Researcher: The target is a pectinesterase inhibitor domain-containing protein from Rubroshorea leprosula: MASCPSFSVVFLATASLLLTGHATARNLEESYDLCQNADFKDLCRNTIQGTNDPNAAVEMSINKLITKTENVKKVDERVSKQPKMSACSSNYDSAINNLKKALESVKQKDKQALMTALSHVVEDYSTCDDMVADGPLKSPLGSSNQDMIQMVSNILALATMIKF

The starting binder is a nanobody: EVQLVESGGGLVQAGGSLRLFCAASGFIFSVLAMAWLRQAPGKRREWVALIRFDGTTYYADSVKDRFTISRDNAKNTVSLQMNSLKPEDTAIYFCARRRLDGGFLWGQGTQVTVSS

Folding the sequences together gives this model.
């Protein structure tokens, strides 16, 4: 009374053939979770879109954050109705400059400079929130700042995965 | 583990001065912003002063020109010089470090009481 499933060695061998590096090697080894140390894991995974190279993940995430910061800056300027009266304009400029420094640090393989530049980006967004923490500006601008803070927090976690 | 230890609080007359001191350990001090927060009775904890890694300083409007934050990266210390103190400055003062998620991690605090 041997069960047919027990003699399905062909299915095990077929699974091993499917495992011949196609699904298992690509999925298991390349599904190593780059976002494992991220505080905002769903955001991290959406940002890196299946990228499994930590260098590429960091660069992609930085570029997306630069674009988002540029867009948020433009919205902030329109909402304030006066250019240069934006509460956060100089902080957003500083964040963009520090993100560009972070990109350069990846190219120069300087992990300490990368982590420092990204920490400065956290400060740029957070200082903006601190300076406008009088309440009424929390709705649209505060949500955008929190999104960007979460994004750079995830980039910091991704950067720990880089082996230079 | 991260430790932030405040000292220098006390009772002072209005118009007087006080210097708060914070010793920090358990992290790479030189790359993070440090801050002083305060909480008055019945009020929310509020940001008072911040000093960035590069020495750039920021102050709440209520303390600007009266308070001075400084840091010593070699000694991992932060201080807050408080001049021209007012009764409204009465609060528990917290040394704080920027968290990488944008918030603050603060110590136990030191009481400052400004009498009329």
């Amino acid at each position: 009374m041997a069960s047919c499933p027990s003699f399905s060695v062909v299915f095990l061998a077929t699974a091993s053939l499917l495992l011949t590096g196609h699904a298992t090697a690509r999925n298991l080894e390349e599904s190593y979770d780059l976002c494992q140390n991220a505080d905002f894991k769903d955001l991290c995974r959406n940002t890196i879109q299946g990228t499994n190279d930590p260098n590429a993940a960091v660069e992609m995430s930085i570029n997306k954050l630069i674009t988002k910061t540029e867009n948020v800056k433009k919205v902030d300027e329109r909402v304030s109705k006066q250019p240069k009266m934006s509460a956060c304009s100089s902080n957003y400029d500083s964040a963009i400059n520090n993100l560009k420094k972070a990109l350069e640090s990846v190219k120069q393989k300087d992990k300490q400079a990368l982590m420092t530049a990204l920490s400065h980006v956290v400060e740029d967004y957070s200082t903006c929130d601190d300076m406008v923490a009088d309440g009424p500006l929390k709705s649209p601008l505060g949500s955008s700042n929190q999104d960007m803070i979460q994004m750079v927090s995830n980039i910091l976690a991704l950067a720990t995965m880089i082996k230079f | 583990e991260v430790q932030l230890v405040e000292s220098g609080g006390g009772l002072v007359q209005a118009g007087g001065s006080l210097r708060l001191f914070c010793a920090a350990s358990g992290f790479i001090f030189s790359v993070l912003a440090m801050a002083w927060l305060r909480q008055a009775p019945g009020k929310r904890r509020e940001w008072v002063a911040l000093i960035r890694f590069d020495g750039t300083t920021y102050y709440a409007d209520s303390v600007k020109d009266r308070f001075t934050i400084s840091r010593d990266n070699a000694k991992n210390t932060v201080s807050l010089q408080m001049n021209s103190l007012k009764p409204e400055d009465t609060a528990i003062y917290f040394c704080a470090r920027r968290r990488l998620d944008g918030g603050f991690l603060w110590g136990q605090g030191t009481q400052v009481t400004v009498s009329s």

Where do they meet?

Modeller: On a helical surface of the target, where acidic Glu123, Asp124 and Asp130 lie alongside His120, Thr127, Met131 and Leu156. The nanobody, numbered sequentially rather than by an antibody scheme, mainly uses its CDR2 and CDR3 loops. All structures and outcomes here are computed predictions, with no laboratory measurement behind them. Each round is compared with the working design, the best so far.

Researcher: The first substitution is D101L, in CDR3. The binder's Asp101 only grazes target Ile149. What does leucine do?

Modeller: Predicted binding is reduced, and the starting sequence stays. The variant has no reliable pose, so its contacts can't be read, but simply trading this charge for a hydrophobic side chain is evidently not enough.

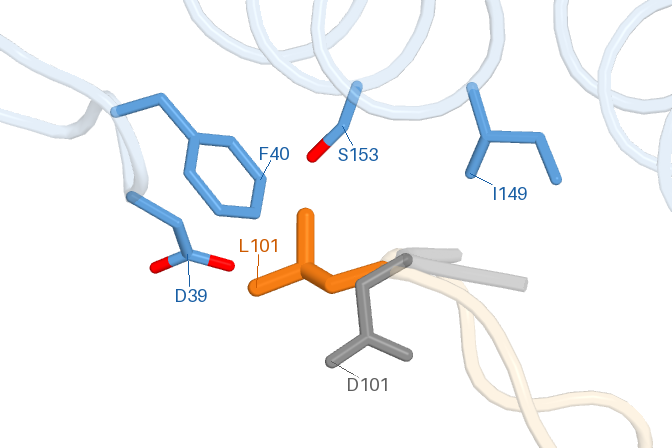
D101L overlaid on the earlier pose, with the old side chain gray, the new one orange, and target Asp39, Phe40, Ile149 and Ser153 blue. Dashes in these pictures mark polar contacts in a single prediction; the text goes by what most predictions agree on, which may be fewer bonds.

Researcher: What about Y58T/F104Y? Tyr58 in CDR2 rests against target Thr127 and Met131, and Phe104 in CDR3 against target Asp130.

Modeller: That is a much poorer predicted binder, with no dependable placement. Threonine may be too short to cover the tyrosine's patch, though either substitution could be responsible.

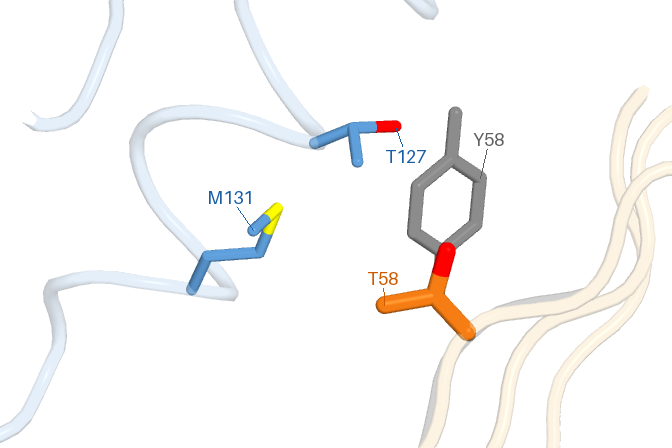
Y58T overlaid on the earlier pose, beside target Thr127 and Met131.

Researcher: D101T returns to the aspartate that brushes target Ile149. How does threonine fare?

Modeller: Predicted binding is improved, and this becomes the working design. Thr101 packs against Asp39 in a target loop, and the backbone of the binder's Ala33 gains a hydrogen bond to target Glu123. A small, neutral, polar residue probably suits an acidic neighbour better than either another acid or a leucine.

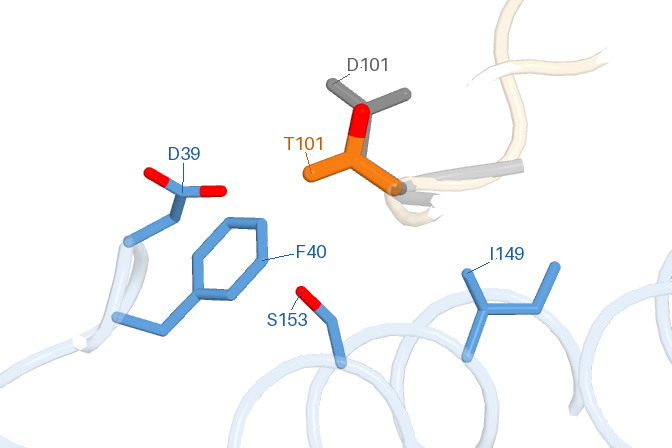
D101T with target Asp39, Phe40, Ile149 and Ser153.

Researcher: In CDR2, Arg52 makes a salt bridge to target Asp124 and a hydrogen bond to Thr127. What happens with R52L?

Modeller: Predicted binding is sharply reduced, and the complex is left uncertain. Leucine can make neither interaction, which suggests that arginine's charged tip is an anchor.

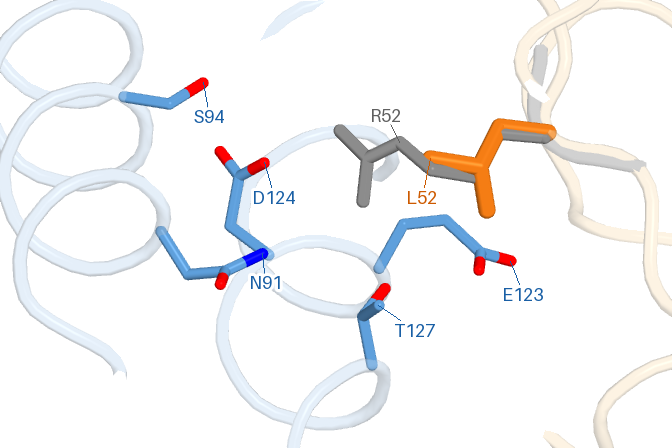
R52L overlaid on the earlier pose, near target Asp124 and Thr127.

Researcher: And Y58Q/L100I? Tyr58 covers target Thr127 and Met131, while Leu100 in CDR3 leans on target Leu156.

Modeller: The pair gives a far poorer predicted binder without a trustworthy pose. Glutamine lacks the flat ring and isoleucine branches closer to the backbone, so either might spoil the packing.

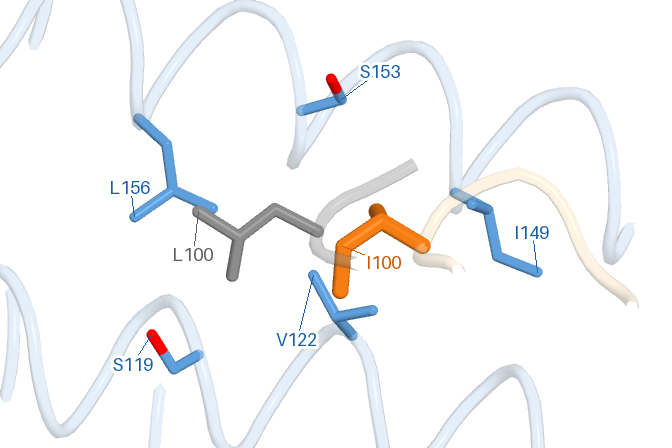
L100I overlaid on the earlier pose, near target Ser119, Val122 and Leu156.

Researcher: Arg98 in CDR3 bridges to target Glu123 and Asp130, and lies against Glu123 and Ser126. What does R98N do?

Modeller: It greatly reduces predicted binding, and no convincing arrangement emerges. Asparagine is short and neutral, so it presumably cannot span the acids or offset their charge.

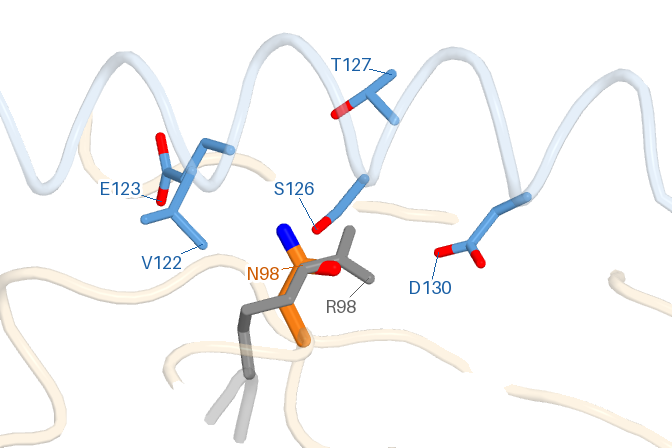
R98N with target Glu123, Ser126 and Asp130.

Researcher: Next is V31N/F53W. Val31 in CDR1 skims target Thr116, Ser119 and His120, and Phe53 in CDR2 packs against target His120 and Glu123.

Modeller: This is a better predicted binder, and both substitutions carry forward. Trp53 keeps the same partners, Asn31 lightly touches Thr116 and His120, and the binder's Ala33 loses its backbone hydrogen bond. A broader ring or a more polar edge may help, but the contacts don't really explain the gain.

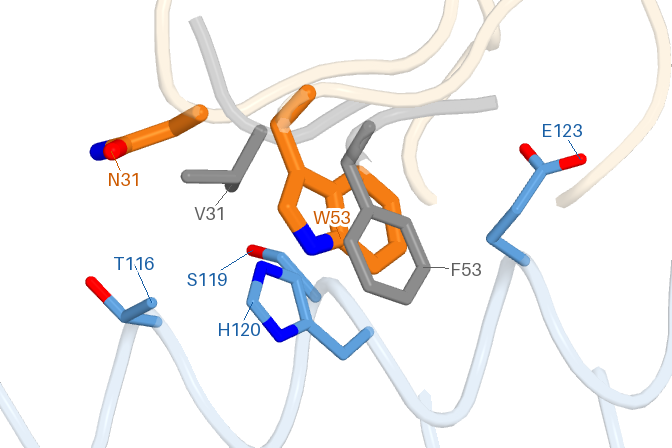
V31N/F53W with target Thr116, Ser119, His120 and Glu123.

Researcher: L100R/F104R puts arginines where leucine meets target Leu156 and phenylalanine meets target Asp130. The result?

Modeller: Predicted binding is heavily reduced. The new contacts look attractive: Arg100 forms a salt bridge with target Asp39 and a hydrogen bond with Ser153, and Arg104 pairs with Asp130. However, the binder's Arg98 loses its bridge to target Glu123. Crowding positive charges into CDR3 may disturb a pairing worth more than the additions.

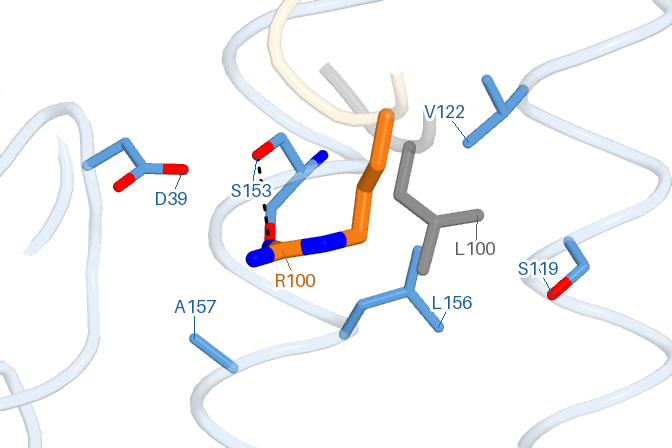
L100R with target Asp39, Ser153 and Leu156.

Researcher: What about W53Y/T56I? Trp53 sits against target His120 and Glu123, and Thr56, also in CDR2, has no lasting contact.

Modeller: Predicted binding is improved, so both join the working design. Tyr53 retains the packing and adds hydrogen bonds to target Asn98 and Asp124. The binder's Asn31 now packs against target Thr116 and hydrogen bonds to it. Ile56 makes no stable contact either, so the tyrosine hydroxyl is the likelier explanation, though it isn't tested alone.

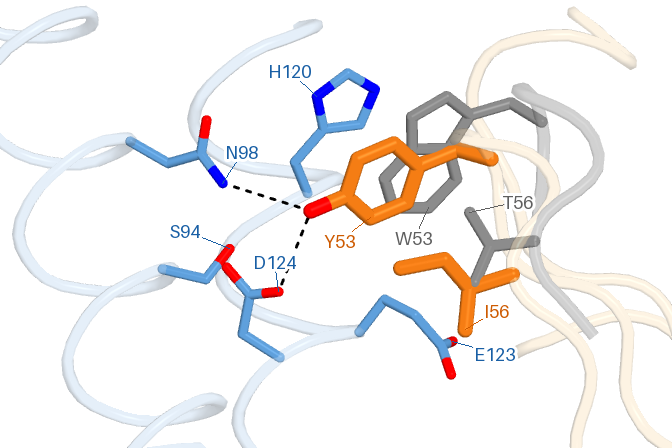
W53Y/T56I with target Asn98, His120, Glu123 and Asp124.

Researcher: Y58N/R98D changes the ring over target Thr127 and Met131, and the arginine linking target Glu123 and Asp130. How does it compare?

Modeller: It is a much poorer predicted binder and finds no settled position. Aspartate would face acids that probably repel it. Since replacing Arg98 alone is already costly, this says little about Asn58.

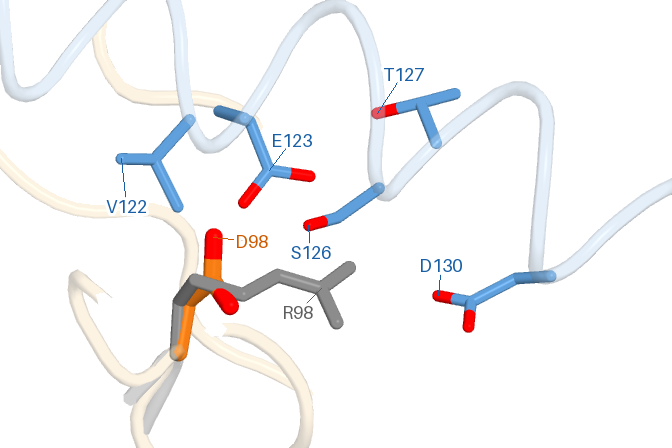
R98D overlaid on the earlier pose, near target Glu123 and Asp130.

Researcher: And Y58K/F104Y, replacing the rings against target Thr127 and Met131 and against target Asp130?

Modeller: Predicted binding is reduced. Lys58 keeps the tyrosine's partners, and Tyr104 adds a hydrogen bond to Asp130. Elsewhere, the binder's Trp47 and Leu50 gain packing, but its Asn31 stops packing on target Thr116 and its Thr101 leaves target Asp39. Lysine's long chain may partly stand in for the ring while the binder shifts.

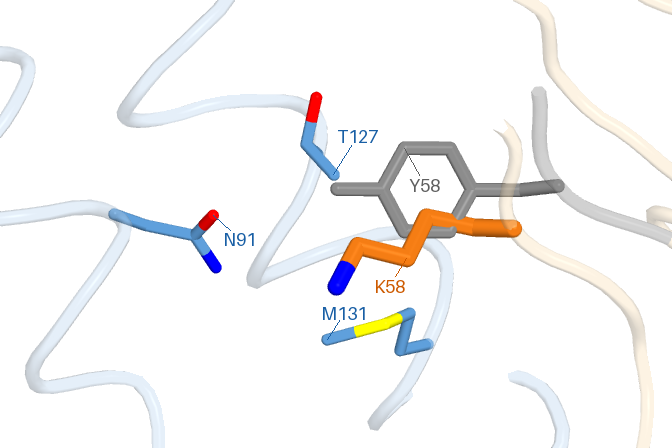
Y58K with target Asn91, Thr127 and Met131.

Researcher: Then Y58R/T101I. Tyr58 has its usual partners, target Thr127 and Met131, and Thr101 now rests on target Asp39 and Phe40.

Modeller: Here predicted binding is greatly reduced. Arg58 still reaches the same residues, but Ile101 packs against target Ser153 instead of the loop. That echoes the leucine result and hints that larger hydrophobic residues fit poorly at 101, although the arginine may share the cost.

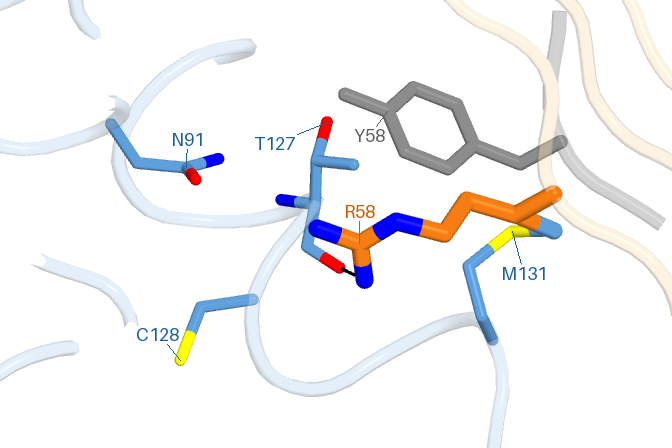
Y58R with target Asn91, Thr127, Cys128 and Met131.

Researcher: What follows from R52D/L100V? Arg52 pairs with target Asp124, and Leu100 touches target Ser119 and Leu156.

Modeller: A far poorer predicted binder, whose placement is unresolved. Aspartate likely turns attraction to Asp124 into repulsion, which could mask any effect of the shorter valine.

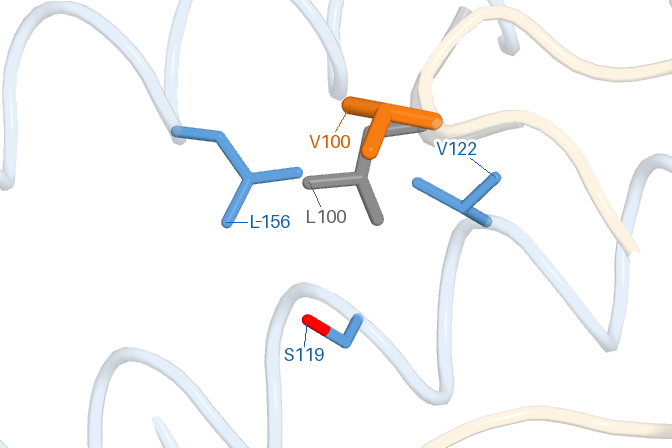
L100V with target Ser119, Val122 and Leu156.

Researcher: R52Q/F104Y alters that same partner of target Asp124, plus the ring against target Asp130. Does it change things?

Modeller: Predicted binding is strongly reduced. Gln52 hydrogen bonds to target Thr127 and Tyr104 to Asp130, but the salt bridge is gone, as is the binder's hydrogen bond from Asn31 to target Thr116. Neutral hydrogen bonds seem unable to replace the charge pair.

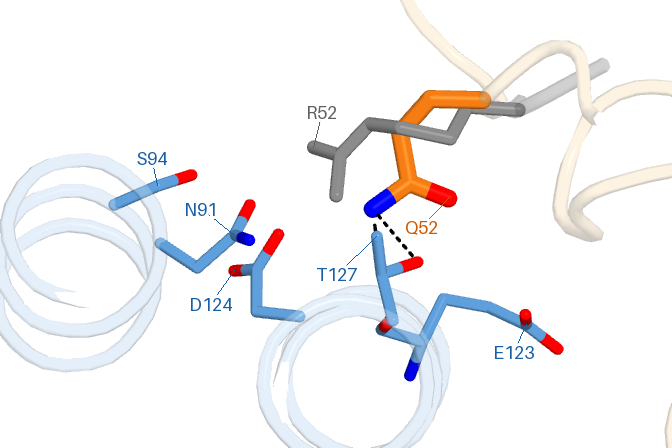
R52Q with target Glu123, Asp124 and Thr127.

Researcher: Now Y53R/L100E. Tyr53 hydrogen bonds to target Asn98 and Asp124 and packs against His120 and Glu123. Leu100 contacts target Ser119 and Leu156.

Modeller: The variant is a much poorer predicted binder, with no credible pose. Position 53 loses its aromatic ring and position 100 brings a charge beside a leucine, and either could account for it.

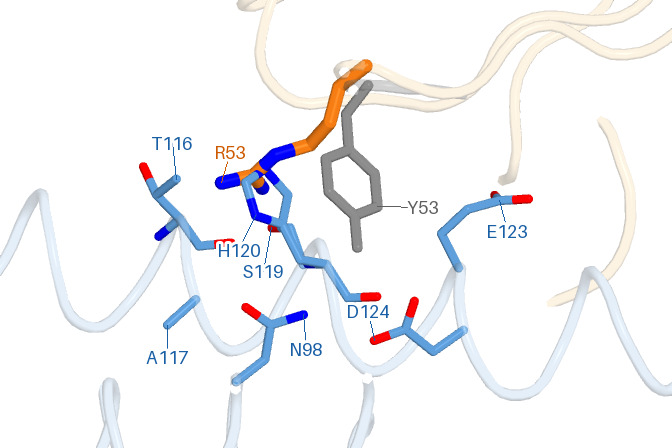
Y53R overlaid on the earlier pose, near target Asn98, His120, Glu123 and Asp124.

Researcher: What about A33L/R52H? Ala33 in CDR1 sits against target Glu123, and Arg52 bridges to target Asp124.

Modeller: Predicted binding is again steeply reduced, and the docking is uncertain. Histidine is shorter than arginine and mostly neutral, so it probably can't keep the bridge. Leucine might also crowd Glu123.

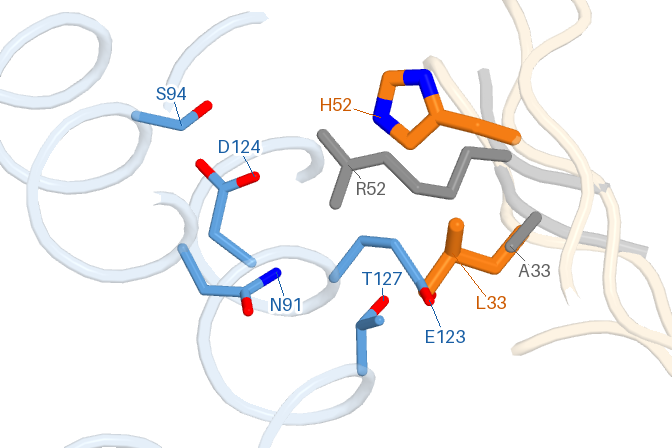
A33L/R52H overlaid on the earlier pose, near target Glu123, Asp124 and Thr127.

Researcher: Gly102 in CDR3 makes only glancing contact with target Val122, Ser126 and Ile149. What does G102M do?

Modeller: It makes a far poorer predicted binder that lacks a well-defined pose. There may be no room for a side chain, or the loop may need glycine's backbone freedom.

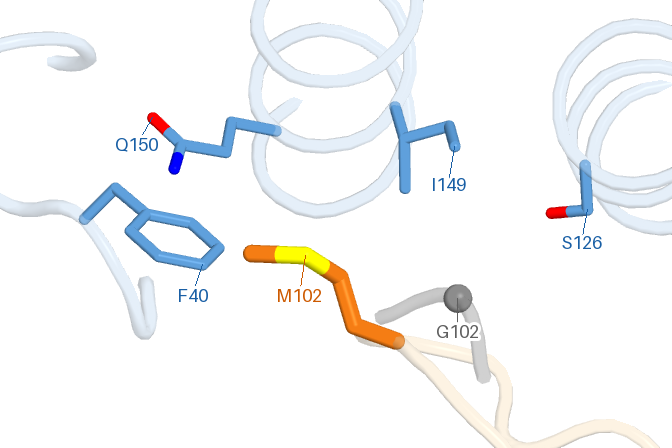
G102M with target Phe40, Ser126, Ile149 and Gln150.

Researcher: And L32F/G102S? Leu32 in CDR1 just brushes target Ser119, and Gly102 skims target Val122, Ser126 and Ile149.

Modeller: Predicted binding is greatly reduced. Phe32 holds no consistent contact, and Ser102 only grazes target Gln146. Even a small side chain may displace CDR3, though the phenylalanine could contribute.

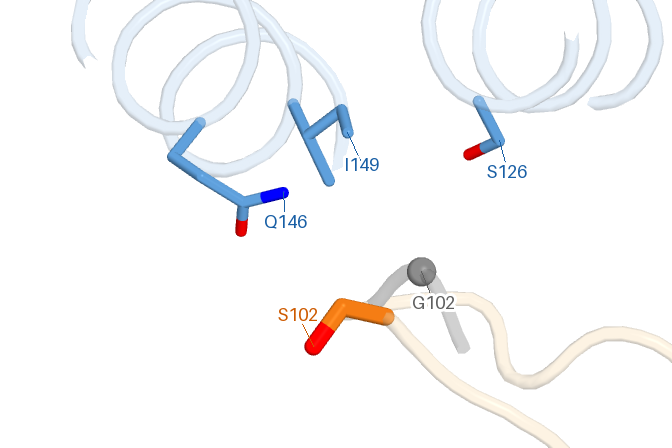
G102S with target Ser126, Gln146 and Ile149.

Researcher: Which design comes out best overall?

Modeller: The one carrying V31N/F53Y/T56I/D101T relative to the start: EVQLVESGGGLVQAGGSLRLFCAASGFIFSNLAMAWLRQAPGKRREWVALIRYDGITYYADSVKDRFTISRDNAKNTVSLQMNSLKPEDTAIYFCARRRLTGGFLWGQGTQVTVSS

It is a far better predicted binder than the starting nanobody, though confidence in its modelled interface is only moderate.

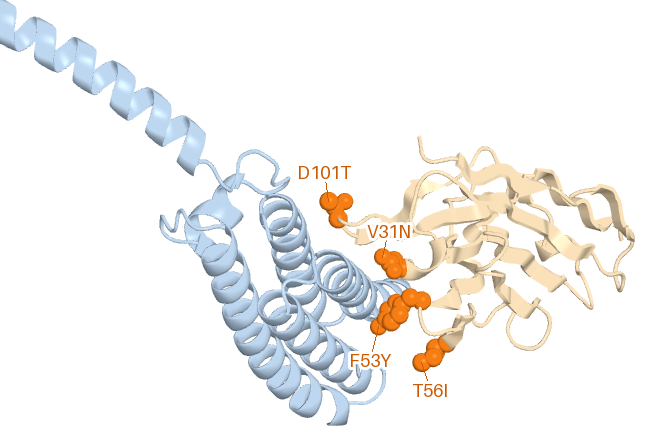
The whole final complex, with the target pale blue, the binder pale orange, and side chains that differ from the start as orange spheres.

Researcher: So what does this target want from a binder?

Modeller: The predictions favor long, positive side chains facing its acidic helix: binder Arg52 for target Asp124, and binder Arg98 for target Glu123 and Asp130. Around them, they favor a ring at 53 against target His120, preferably tyrosine, whose hydroxyl reaches Asn98 and Asp124. At the edges, the binder's small polar Thr101 meets target Asp39 and Phe40, and its Asn31 meets target Thr116.

They also favor keeping the binder's Tyr58 over target Thr127 and Met131, Leu100 against target Leu156, and Phe104 against target Asp130, although these are only ever changed in pairs. The changes to avoid are neutral or acidic replacements for either arginine, larger hydrophobic residues at 101, and side chains at Gly102. Extra salt bridges or hydrogen bonds do not by themselves improve predicted binding, especially when established contacts are lost.